# An antibody Fv along the N-terminal strand of phage tail protein X

An arginine on the first strand of phage tail protein X, the target, marked the binding site. It offered a positive charge to pair with, a long side chain to lie against and backbone groups for hydrogen bonding.

Target sequence: MSVMYRTKQADVLDAVVFKYYDGQPGALEQVLDANKGIADYGAILPAGVEIDFPELPKPSVKESVRLW

Starting Fv: VH: EVQLVESGGGLVQPGGSLRLSCAASGFTFSKFIMNWVRQAPGKGLEWVGEIESEGSTTTTHYAESVKGRFTISRDDSKNSLYLQMNSLKTEDTAVYYCARDRLKDFYFFVKGSTRGPWGQGTTVTVSS VL: DIVMTQTPLSLSVTPGQPASISCKSSQSLLYDGIPYYLNWVLQKPGQSPQRLIYEASRRASGVPDRFSGSGSGTDFTLKISRVEAEDVGVYYCMQNLEPYTFGQGTKLEIK

Here is the predicted structure of the unmutated complex.
């Protein structure tokens, strides 16, 4: 089920994304892709902006490259 | 779609016990705070209690009028909510509703509909 | 507990006329400037309660636009711009900041 986030005054998007997704790489890009126009607010968000936080695929680790 | 169906109501003597059930569907049950709400005949709505899941444990809170007599439980694997009512009194006579509340983290929500966040209710009558 | 006080407790309205219901809470229902915790619920005769307005001003799915909510902090208002026969029932404000509490209800009737 897709979830929404409602911003607090002065939220910083990449910080909220980092915390919610536990630092998963690429999470910010996925959130920006799901929320066209949100970058127009800049780095600091006003209160009350609704942001779609999509389900992301879990990070994959390539066996032959990373574990060896 | 979201559905909540209460069952287990009936006629019981004062001092008796009764167990209510609520079957949930159409949403991820384990992520939501769930509530019991009641309405005595001709009266307004009264909150009974809430339950939230945290991993394999639960946290409950109760209205003062039922504390120590009522126990809320849930089985997330069965999408089911329960209300065990003991030491029933005539003032417990009401229609009992199961209600979905918010997600545990209130910064997050599902953009929702009121359709189906309340059940149809089950009637409990406590009478000698 | 957060006390919710509704006025009026009964309202008789000619069809097509506006109606207004006030709700006051004993504590602020704001989170970071947003009234997340204020809801309006309608119980039509013989039916279970249904959410009408959430977050003080947002209509639930399927709710006609003649219903509007407003307010912030502790003072909230539900307005019906043109009352219709199907609007009869009992209107409750309620909060879910702490364990739920409800207003006493406002019975809307058609005269």
């Amino acid at each position: 089920m897709s979830v929404m986030y409602r911003t607090k005054q002065a939220d910083v998007l990449d910080a909220v994304v980092f915390k919610y997704y536990d630092g998963q790489p690429g999470a910010l890009e996925q959130v920006l892709d799901a929320n066209k126009g949100i970058a127009d607010y800049g780095a600091i968000l006003p209160a009350g902006v609704e942001i779609d936080f999509p389900e992301l695929p879990k990070p994959s680790v390539k066996e032959s490259v990373r574990l060896w | 779609e979201v559905q909540l169906v209460e069952s287990g109501g009936g006629l019981v003597q004062p001092g008796g016990s009764l167990r209510l059930s609520c079957a949930a569907s159409g949403f991820t049950f384990s992520k939501f705070i769930m509530n019991w709400v009641r309405q005595a005949p001709g009266k307004g709505l009264e909150w009974v209690g809430e339950i939230e899941s945290e991993g394999s444990t639960t946290t409950t809170h109760y209205a003062e009028s039922v504390k120590g007599r009522f126990t809320i439980s849930r089985d997330d694997s069965k999408n089911s909510l329960y209300l065990q009512m003991n030491s029933l009194k005539t003032e417990d006579t009401a229609v009992y509703y199961c209600a979905r509340d918010r997600l545990k983290d209130f910064y997050f929500f599902v953009k929702g509909s009121t359709r189906g966040p309340w059940g149809q209710g089950t009637t409990v009558t406590v009478s000698s | 507990d957060i006390v919710m006080t509704q006025t009026p407790l009964s309202l008789s309205v000619t069809p097509g006329q506006p109606a207004s219901i006030s709700c006051k809470s004993s504590q602020s229902l704001l989170y970071d400037g947003i009234p997340y915790y204020l809801n309006w619920v309608l119980q039509k005769p013989g039916q279970s309660p249904q959410r009408l307005i959430y977050e003080a001003s947002r209509r639930a799915s399927g709710v006609p636009d003649r219903f509007s909510g407003s307010g912030s902090g502790t003072d909230f208002t539900l307005k019906i711009s043109r009352v219709e026969a199907e609007d009869v029932g009992v209107y409750y404000c309620m909060q879910n900041l702490e364990p739920y509490t409800f207003g006493q209800g406002t019975k809307l009737e058609i005269k």

Every structure and binding verdict here came from computation rather than experiment. Numbering ran sequentially along each chain, not by an antibody scheme, and binder residues carry the label VH or VL.

In the starting model, CDR-H3 lay along the target strand, with VH Tyr107 and VH Phe109 hydrogen-bonded backbone to backbone with target Arg6 and Met4, respectively. Between them, VH Phe108 nestled against target Val3, Tyr5, Tyr20 and Phe53. VL Tyr36 and VL Glu55 made polar contacts with the arginine, while VL Arg58 sat close to that like charge and paired with target Glu50.

Each mutant carried one edit to the template, meaning the best design so far.

## CDR-L1 beside the arginine

Checked in silico, aspartate in place of VL Ile34 looked like a downgrade. The isoleucine had only grazed target Arg6, and the mutant could not be placed reliably on the target. An acid near an arginine might seem attractive, but the cost of stripping water from a short carboxylate may have outweighed any pairing.

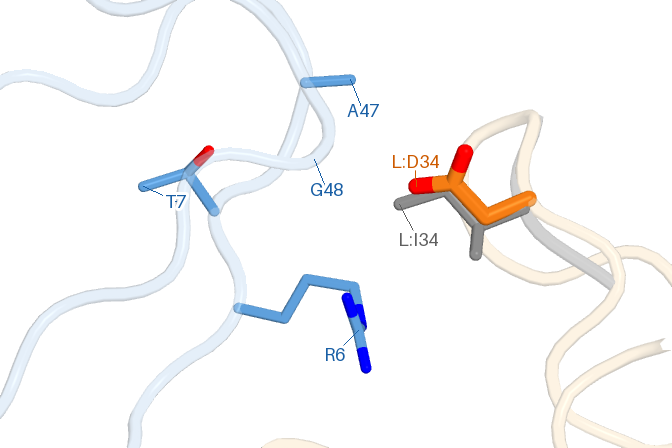
Aspartate (orange) in place of VL Ile34 (gray), overlaid on the template's pose, with target Arg6, Thr7, Ala47 and Gly48 in blue. In every panel, a dashed line is a polar contact in that particular model; the description keeps to bonds found in a majority of the models.

## The CDR-H3 aromatics

Against the template, the mutant with valine in place of VH Tyr107 lost on predicted affinity. The tyrosine had rested against target Tyr5 and Lys8, and the mutant gave no dependable pose. Valine was probably too short to cover the same surface.

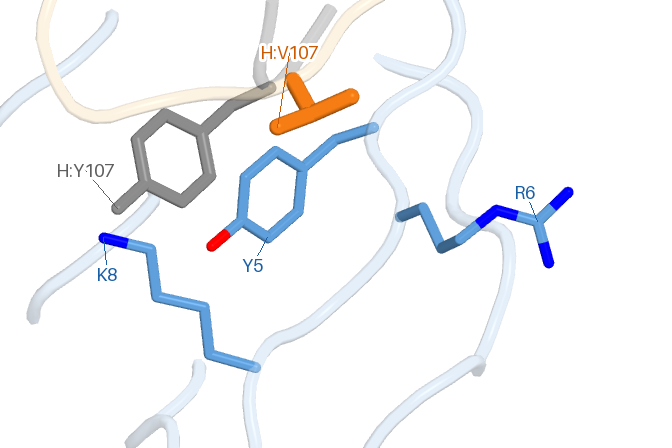
Valine in place of VH Tyr107, with target Tyr5, Arg6 and Lys8.

With threonine in place of VH Tyr107, modelled binding was worse, and the pose was uncertain. Threonine suits extended backbones and has a hydroxyl, but neither feature apparently made up for a broad ring against target Tyr5 and Lys8.

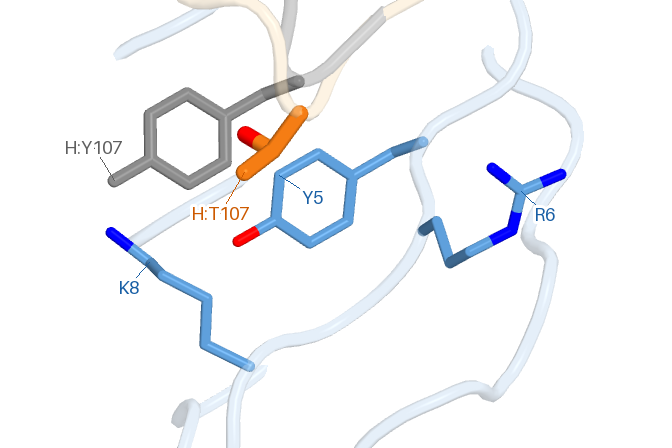
Threonine in place of VH Tyr107, with target Tyr5, Arg6 and Lys8.

Asparagine in place of VH Phe109 came out of the calculation as a downgrade. The phenylalanine had lain across target Met4, Arg6 and Glu50, a reminder that even charged residues offer nonpolar stems. No trustworthy pose emerged, though a small polar amide would plausibly cover those stems poorly.

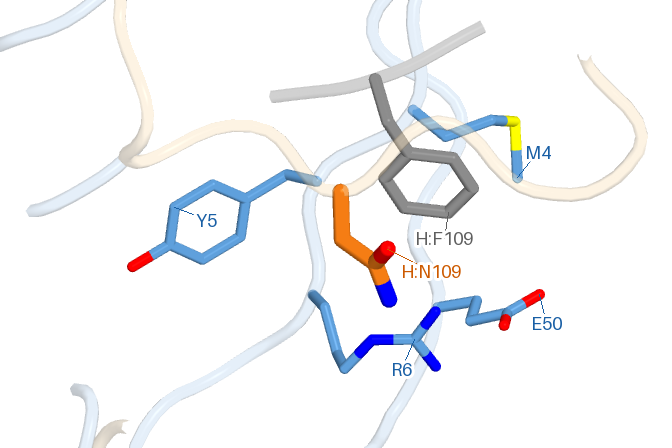
Asparagine in place of VH Phe109, overlaid on the template's pose, with target Met4, Tyr5, Arg6 and Glu50.

The mutant with leucine in place of VH Phe109 trailed the template in predicted affinity. Its contacts could not be established. Since leucine is also hydrophobic, the result suggested that the patch formed by target Met4, Arg6 and Glu50 preferred a larger, flatter partner.

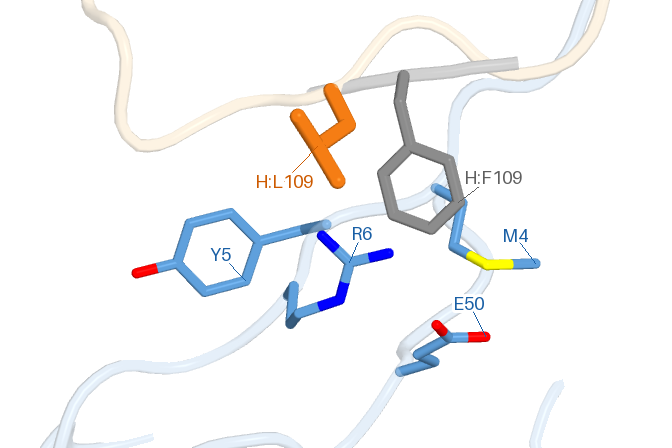
Leucine in place of VH Phe109, with target Met4, Tyr5, Arg6 and Glu50.

With methionine in place of VH Tyr107, binding was expected to be weaker, and the model settled on no clear arrangement. Methionine has more reach than valine or threonine, so length alone seemed insufficient beside target Tyr5 and Lys8. The ring's rigid face may have mattered too.

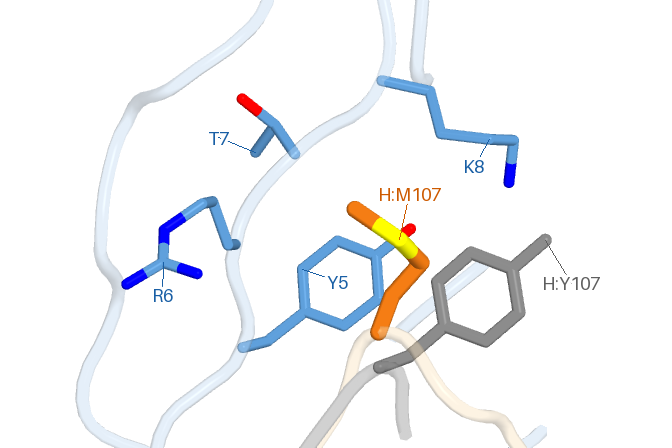
Methionine in place of VH Tyr107, with target Tyr5, Arg6, Thr7 and Lys8.

## Acidic side chains of VL

Serine in place of VL Glu55 looked like a downgrade when modelled. This CDR-L2 glutamate had formed a salt bridge with target Arg6, which a neutral serine cannot do. The mutant's pose was unreliable, but removing the acid may also have left the repulsion between VL Arg58 and target Arg6 less well offset.

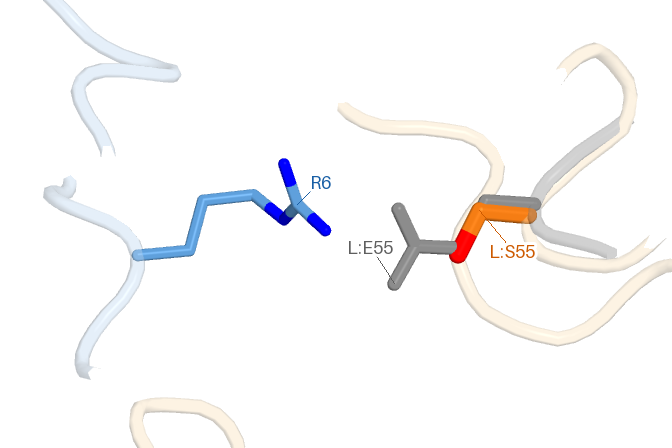
Serine in place of VL Glu55, overlaid on the template's pose, with target Arg6.

Set against the template, glycine in place of VL Asp32 lost on computed affinity. This CDR-L1 aspartate had made no lasting contact with the target, and the mutant could not be positioned with confidence, so contacts did not explain the loss.

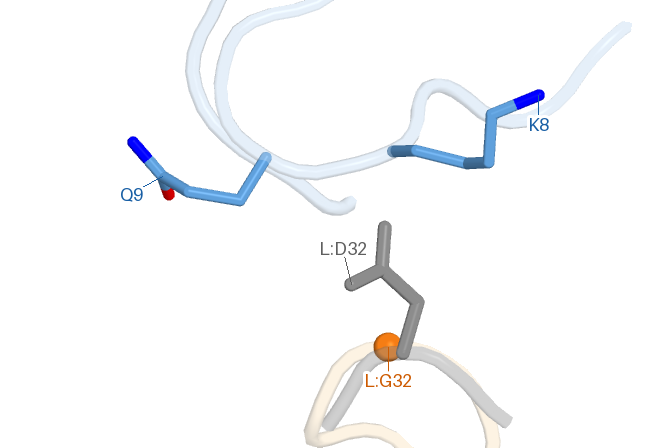
Glycine in place of VL Asp32, overlaid on the template's pose, with target Lys8 and Gln9.

With tyrosine in place of VL Asp32, predicted binding was worse, again without a credible pose. Because both a tiny and a bulky replacement fell short, the aspartate may have helped by shaping its loop or attracting target Lys8 from a distance. The starting design remained the template.

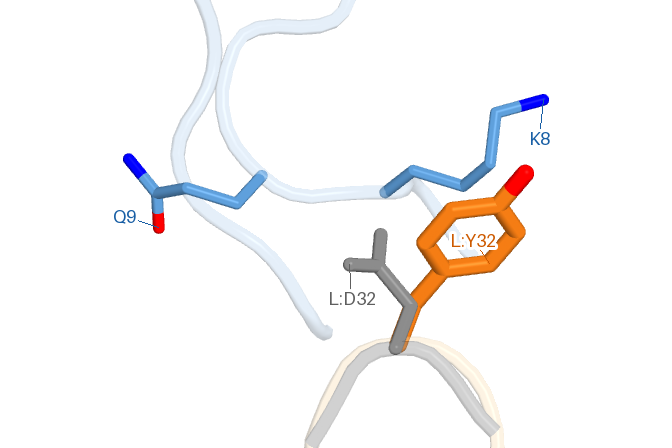
Tyrosine in place of VL Asp32, overlaid on the template's pose, with target Lys8 and Gln9.

## CDR-H3 and the rim of the interface

Evaluated in silico, glutamate in place of VH Ser113 looked like an upgrade, and this mutant became the template. Neither side chain touched the target consistently, but nearby VH Lys111 gained a salt bridge with target Asp52. The benefit was therefore probably indirect, perhaps a shift in how the loop sat.

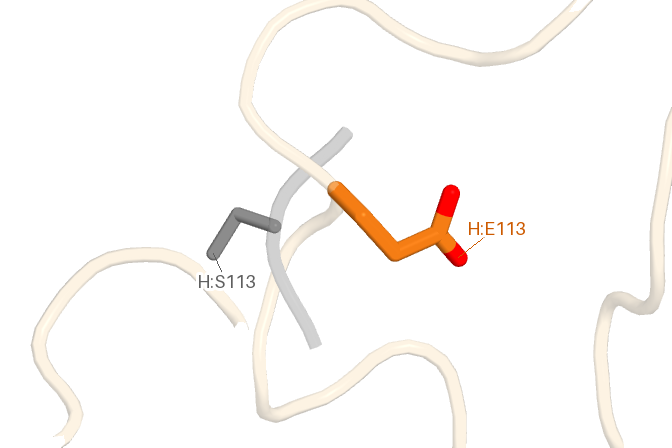
Glutamate in place of VH Ser113, with the earlier binder overlaid on the new pose and no target residue near enough to draw.

The mutant with leucine in place of VH Tyr107 lost heavily to the new template on predicted affinity. There the tyrosine had leaned on target Tyr5, Arg6 and Lys8 while keeping its backbone bond to the arginine. Leucine yielded no convincing pose, consistent with a preference for an aromatic face over nonpolar bulk alone.

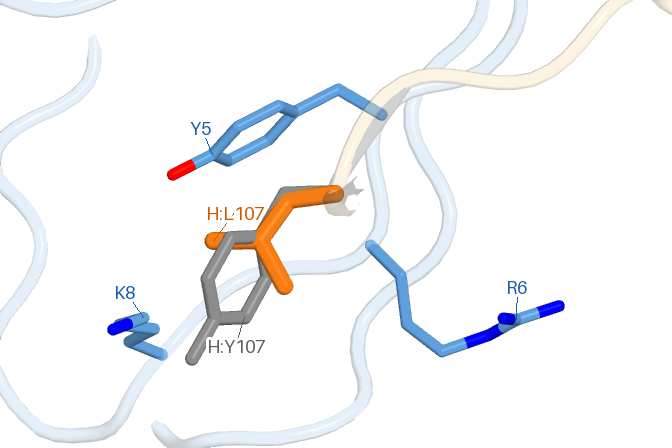
Leucine in place of VH Tyr107, with target Tyr5, Arg6 and Lys8.

With serine in place of VH Thr114, modelled binding was better, and the edit was carried forward. Neither residue held a steady contact with the target, leaving the gain unexplained. Dropping threonine's methyl group might have eased the conformation of CDR-H3.

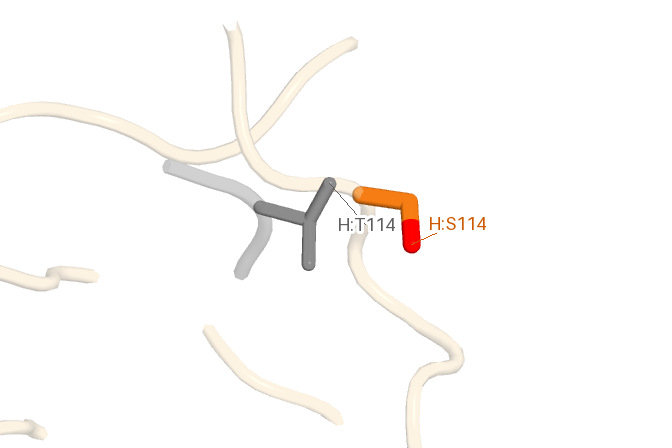
Serine in place of VH Thr114, with no target residue near enough to draw.

Aspartate in place of VL Gly33 registered as a computed upgrade and joined the template. This position had no persistent target contact before or after. Aspartate may have restrained a flexible part of CDR-L1 or added distant attraction to target Arg6 and Lys8, but the contacts established neither.

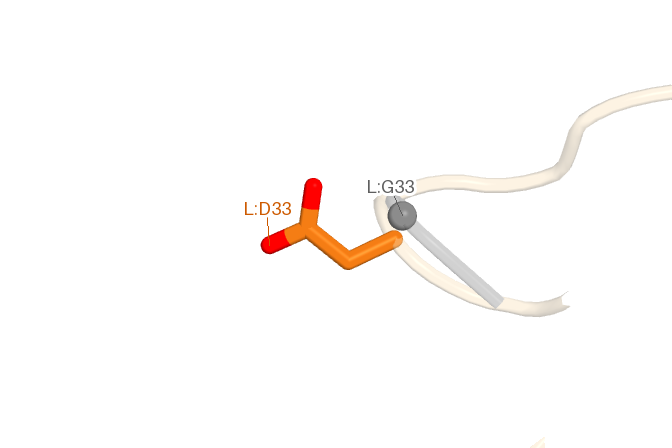
Aspartate in place of VL Gly33, with no target residue near enough to draw.

## VH along the target's N-terminal segment

Compared with the template, valine in place of VH Lys111 lost on expected affinity. Both residues made a backbone hydrogen bond with target Ser2 and lay against target Met4, and the mutant even added packing between VL Ile34 and target Arg6. The earlier bridge to target Asp52 was no longer seen in this template, so contacts did not account for the drop, although lysine's charge may still have helped at longer range.

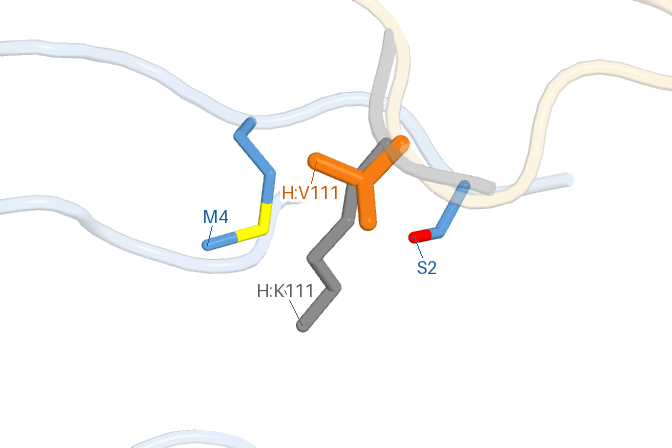
Valine in place of VH Lys111, with target Ser2 and Met4.

With isoleucine in place of VH Phe32, computed binding was weaker. This CDR-H1 ring had pressed against target Met1, whereas isoleucine kept no regular contact with the target. Methionine often sits favorably against aromatic rings, and losing that pairing was the likely cost.

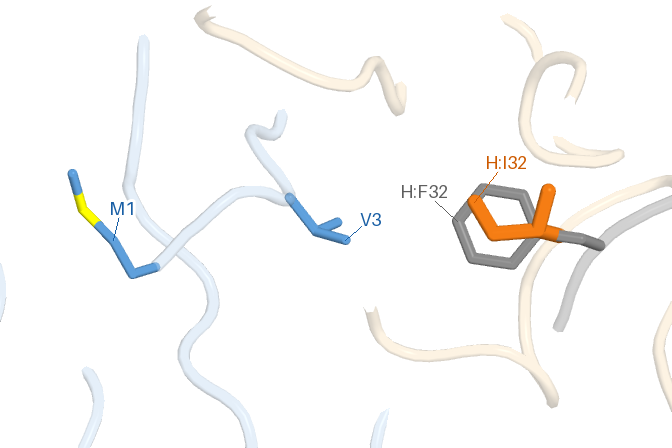
Isoleucine in place of VH Phe32, with target Met1 and Val3.

Checked computationally, glutamine in place of VH Tyr107 looked like a large downgrade. Glutamine preserved the packing against target Tyr5 and Lys8 and the backbone bond to Arg6. It also added hydrogen bonds to target Tyr5, Asp11 and the Arg6 backbone. Such bonds largely replace ones made with water, and here they apparently could not repay the loss of the ring, which every replacement tried at this position lacked.

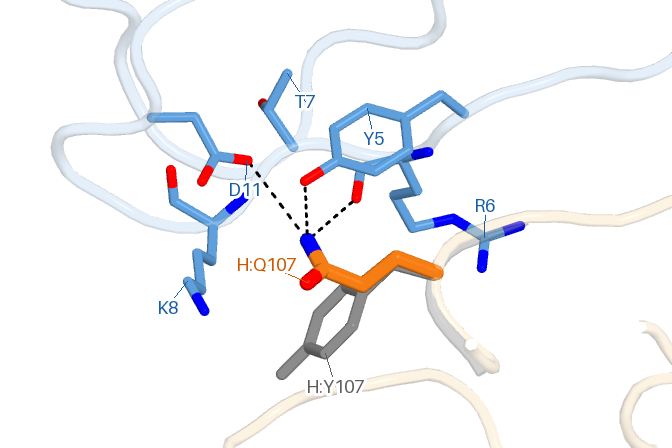
Glutamine in place of VH Tyr107, with target Tyr5, Arg6, Thr7, Lys8 and Asp11.

The mutant with isoleucine in place of VH Gly112 fell far behind the template in predicted affinity. Glycine had just brushed target Met1, and isoleucine found no stable contact. Hydrogen bonds from VH Thr28 to target Glu55 and from the VH Lys111 backbone to target Ser2 disappeared, as did the packing of VL Pro35 against target Arg6. VL Tyr36 gained packing and a hydrogen bond with that arginine. Such scattered changes suggested that a bulky, branched residue had reshaped the loop and shifted the Fv.

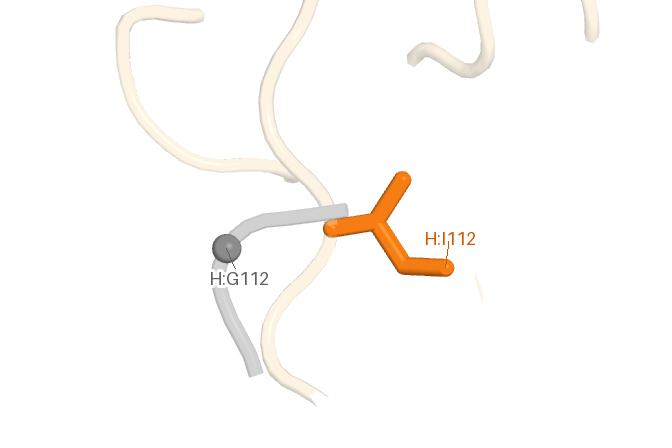
Isoleucine in place of VH Gly112, with no target residue near enough to draw.

## The whole interface

The best design of the series combined glutamate in place of VH Ser113, serine in place of VH Thr114 and aspartate in place of VL Gly33. Its predicted binding was far better than that of the starting Fv, and its interface was modelled with confidence.

Final Fv: VH: EVQLVESGGGLVQPGGSLRLSCAASGFTFSKFIMNWVRQAPGKGLEWVGEIESEGSTTTTHYAESVKGRFTISRDDSKNSLYLQMNSLKTEDTAVYYCARDRLKDFYFFVKGESRGPWGQGTTVTVSS VL: DIVMTQTPLSLSVTPGQPASISCKSSQSLLYDDIPYYLNWVLQKPGQSPQRLIYEASRRASGVPDRFSGSGSGTDFTLKISRVEAEDVGVYYCMQNLEPYTFGQGTKLEIK

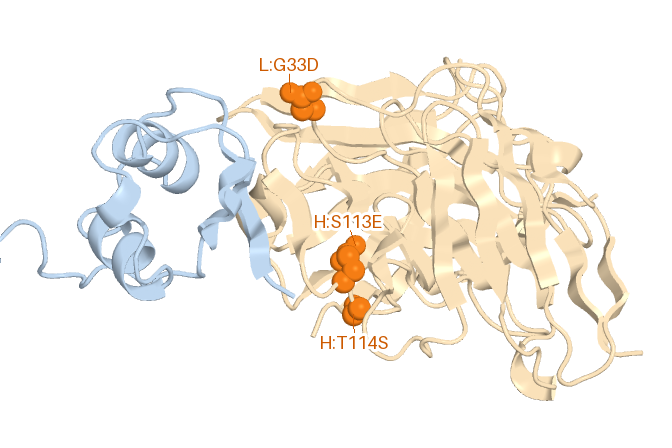
The final complex, with the target pale blue, the binder pale orange and side chains that differ from the start as orange spheres.

The predictions favored a CDR-H3 paired with the target strand, with the backbones of VH Tyr107, Phe109 and Lys111 bonded to target Arg6, Met4 and Ser2, respectively. They preferred aromatic side chains at VH 107 and 109, another at VH 32 against target Met1, and lysine over valine at VH 111. An acid at VL 55 was favored opposite target Arg6. VH Phe108 against target Tyr5, Tyr20 and Phe53 also formed part of the modelled interface, as did salt bridges from VH Lys31 to target Asp22 and VL Arg58 to target Glu50, though no edit tested them.

At the rim, the models favored glutamate at VH 113, serine at VH 114 and aspartate at VL 32 and 33, none of which gripped the target directly. They argued against trading the contacting rings for aliphatic or polar side chains, even for extra hydrogen bonds, against aspartate at VL 34, and against branched bulk in place of VH Gly112.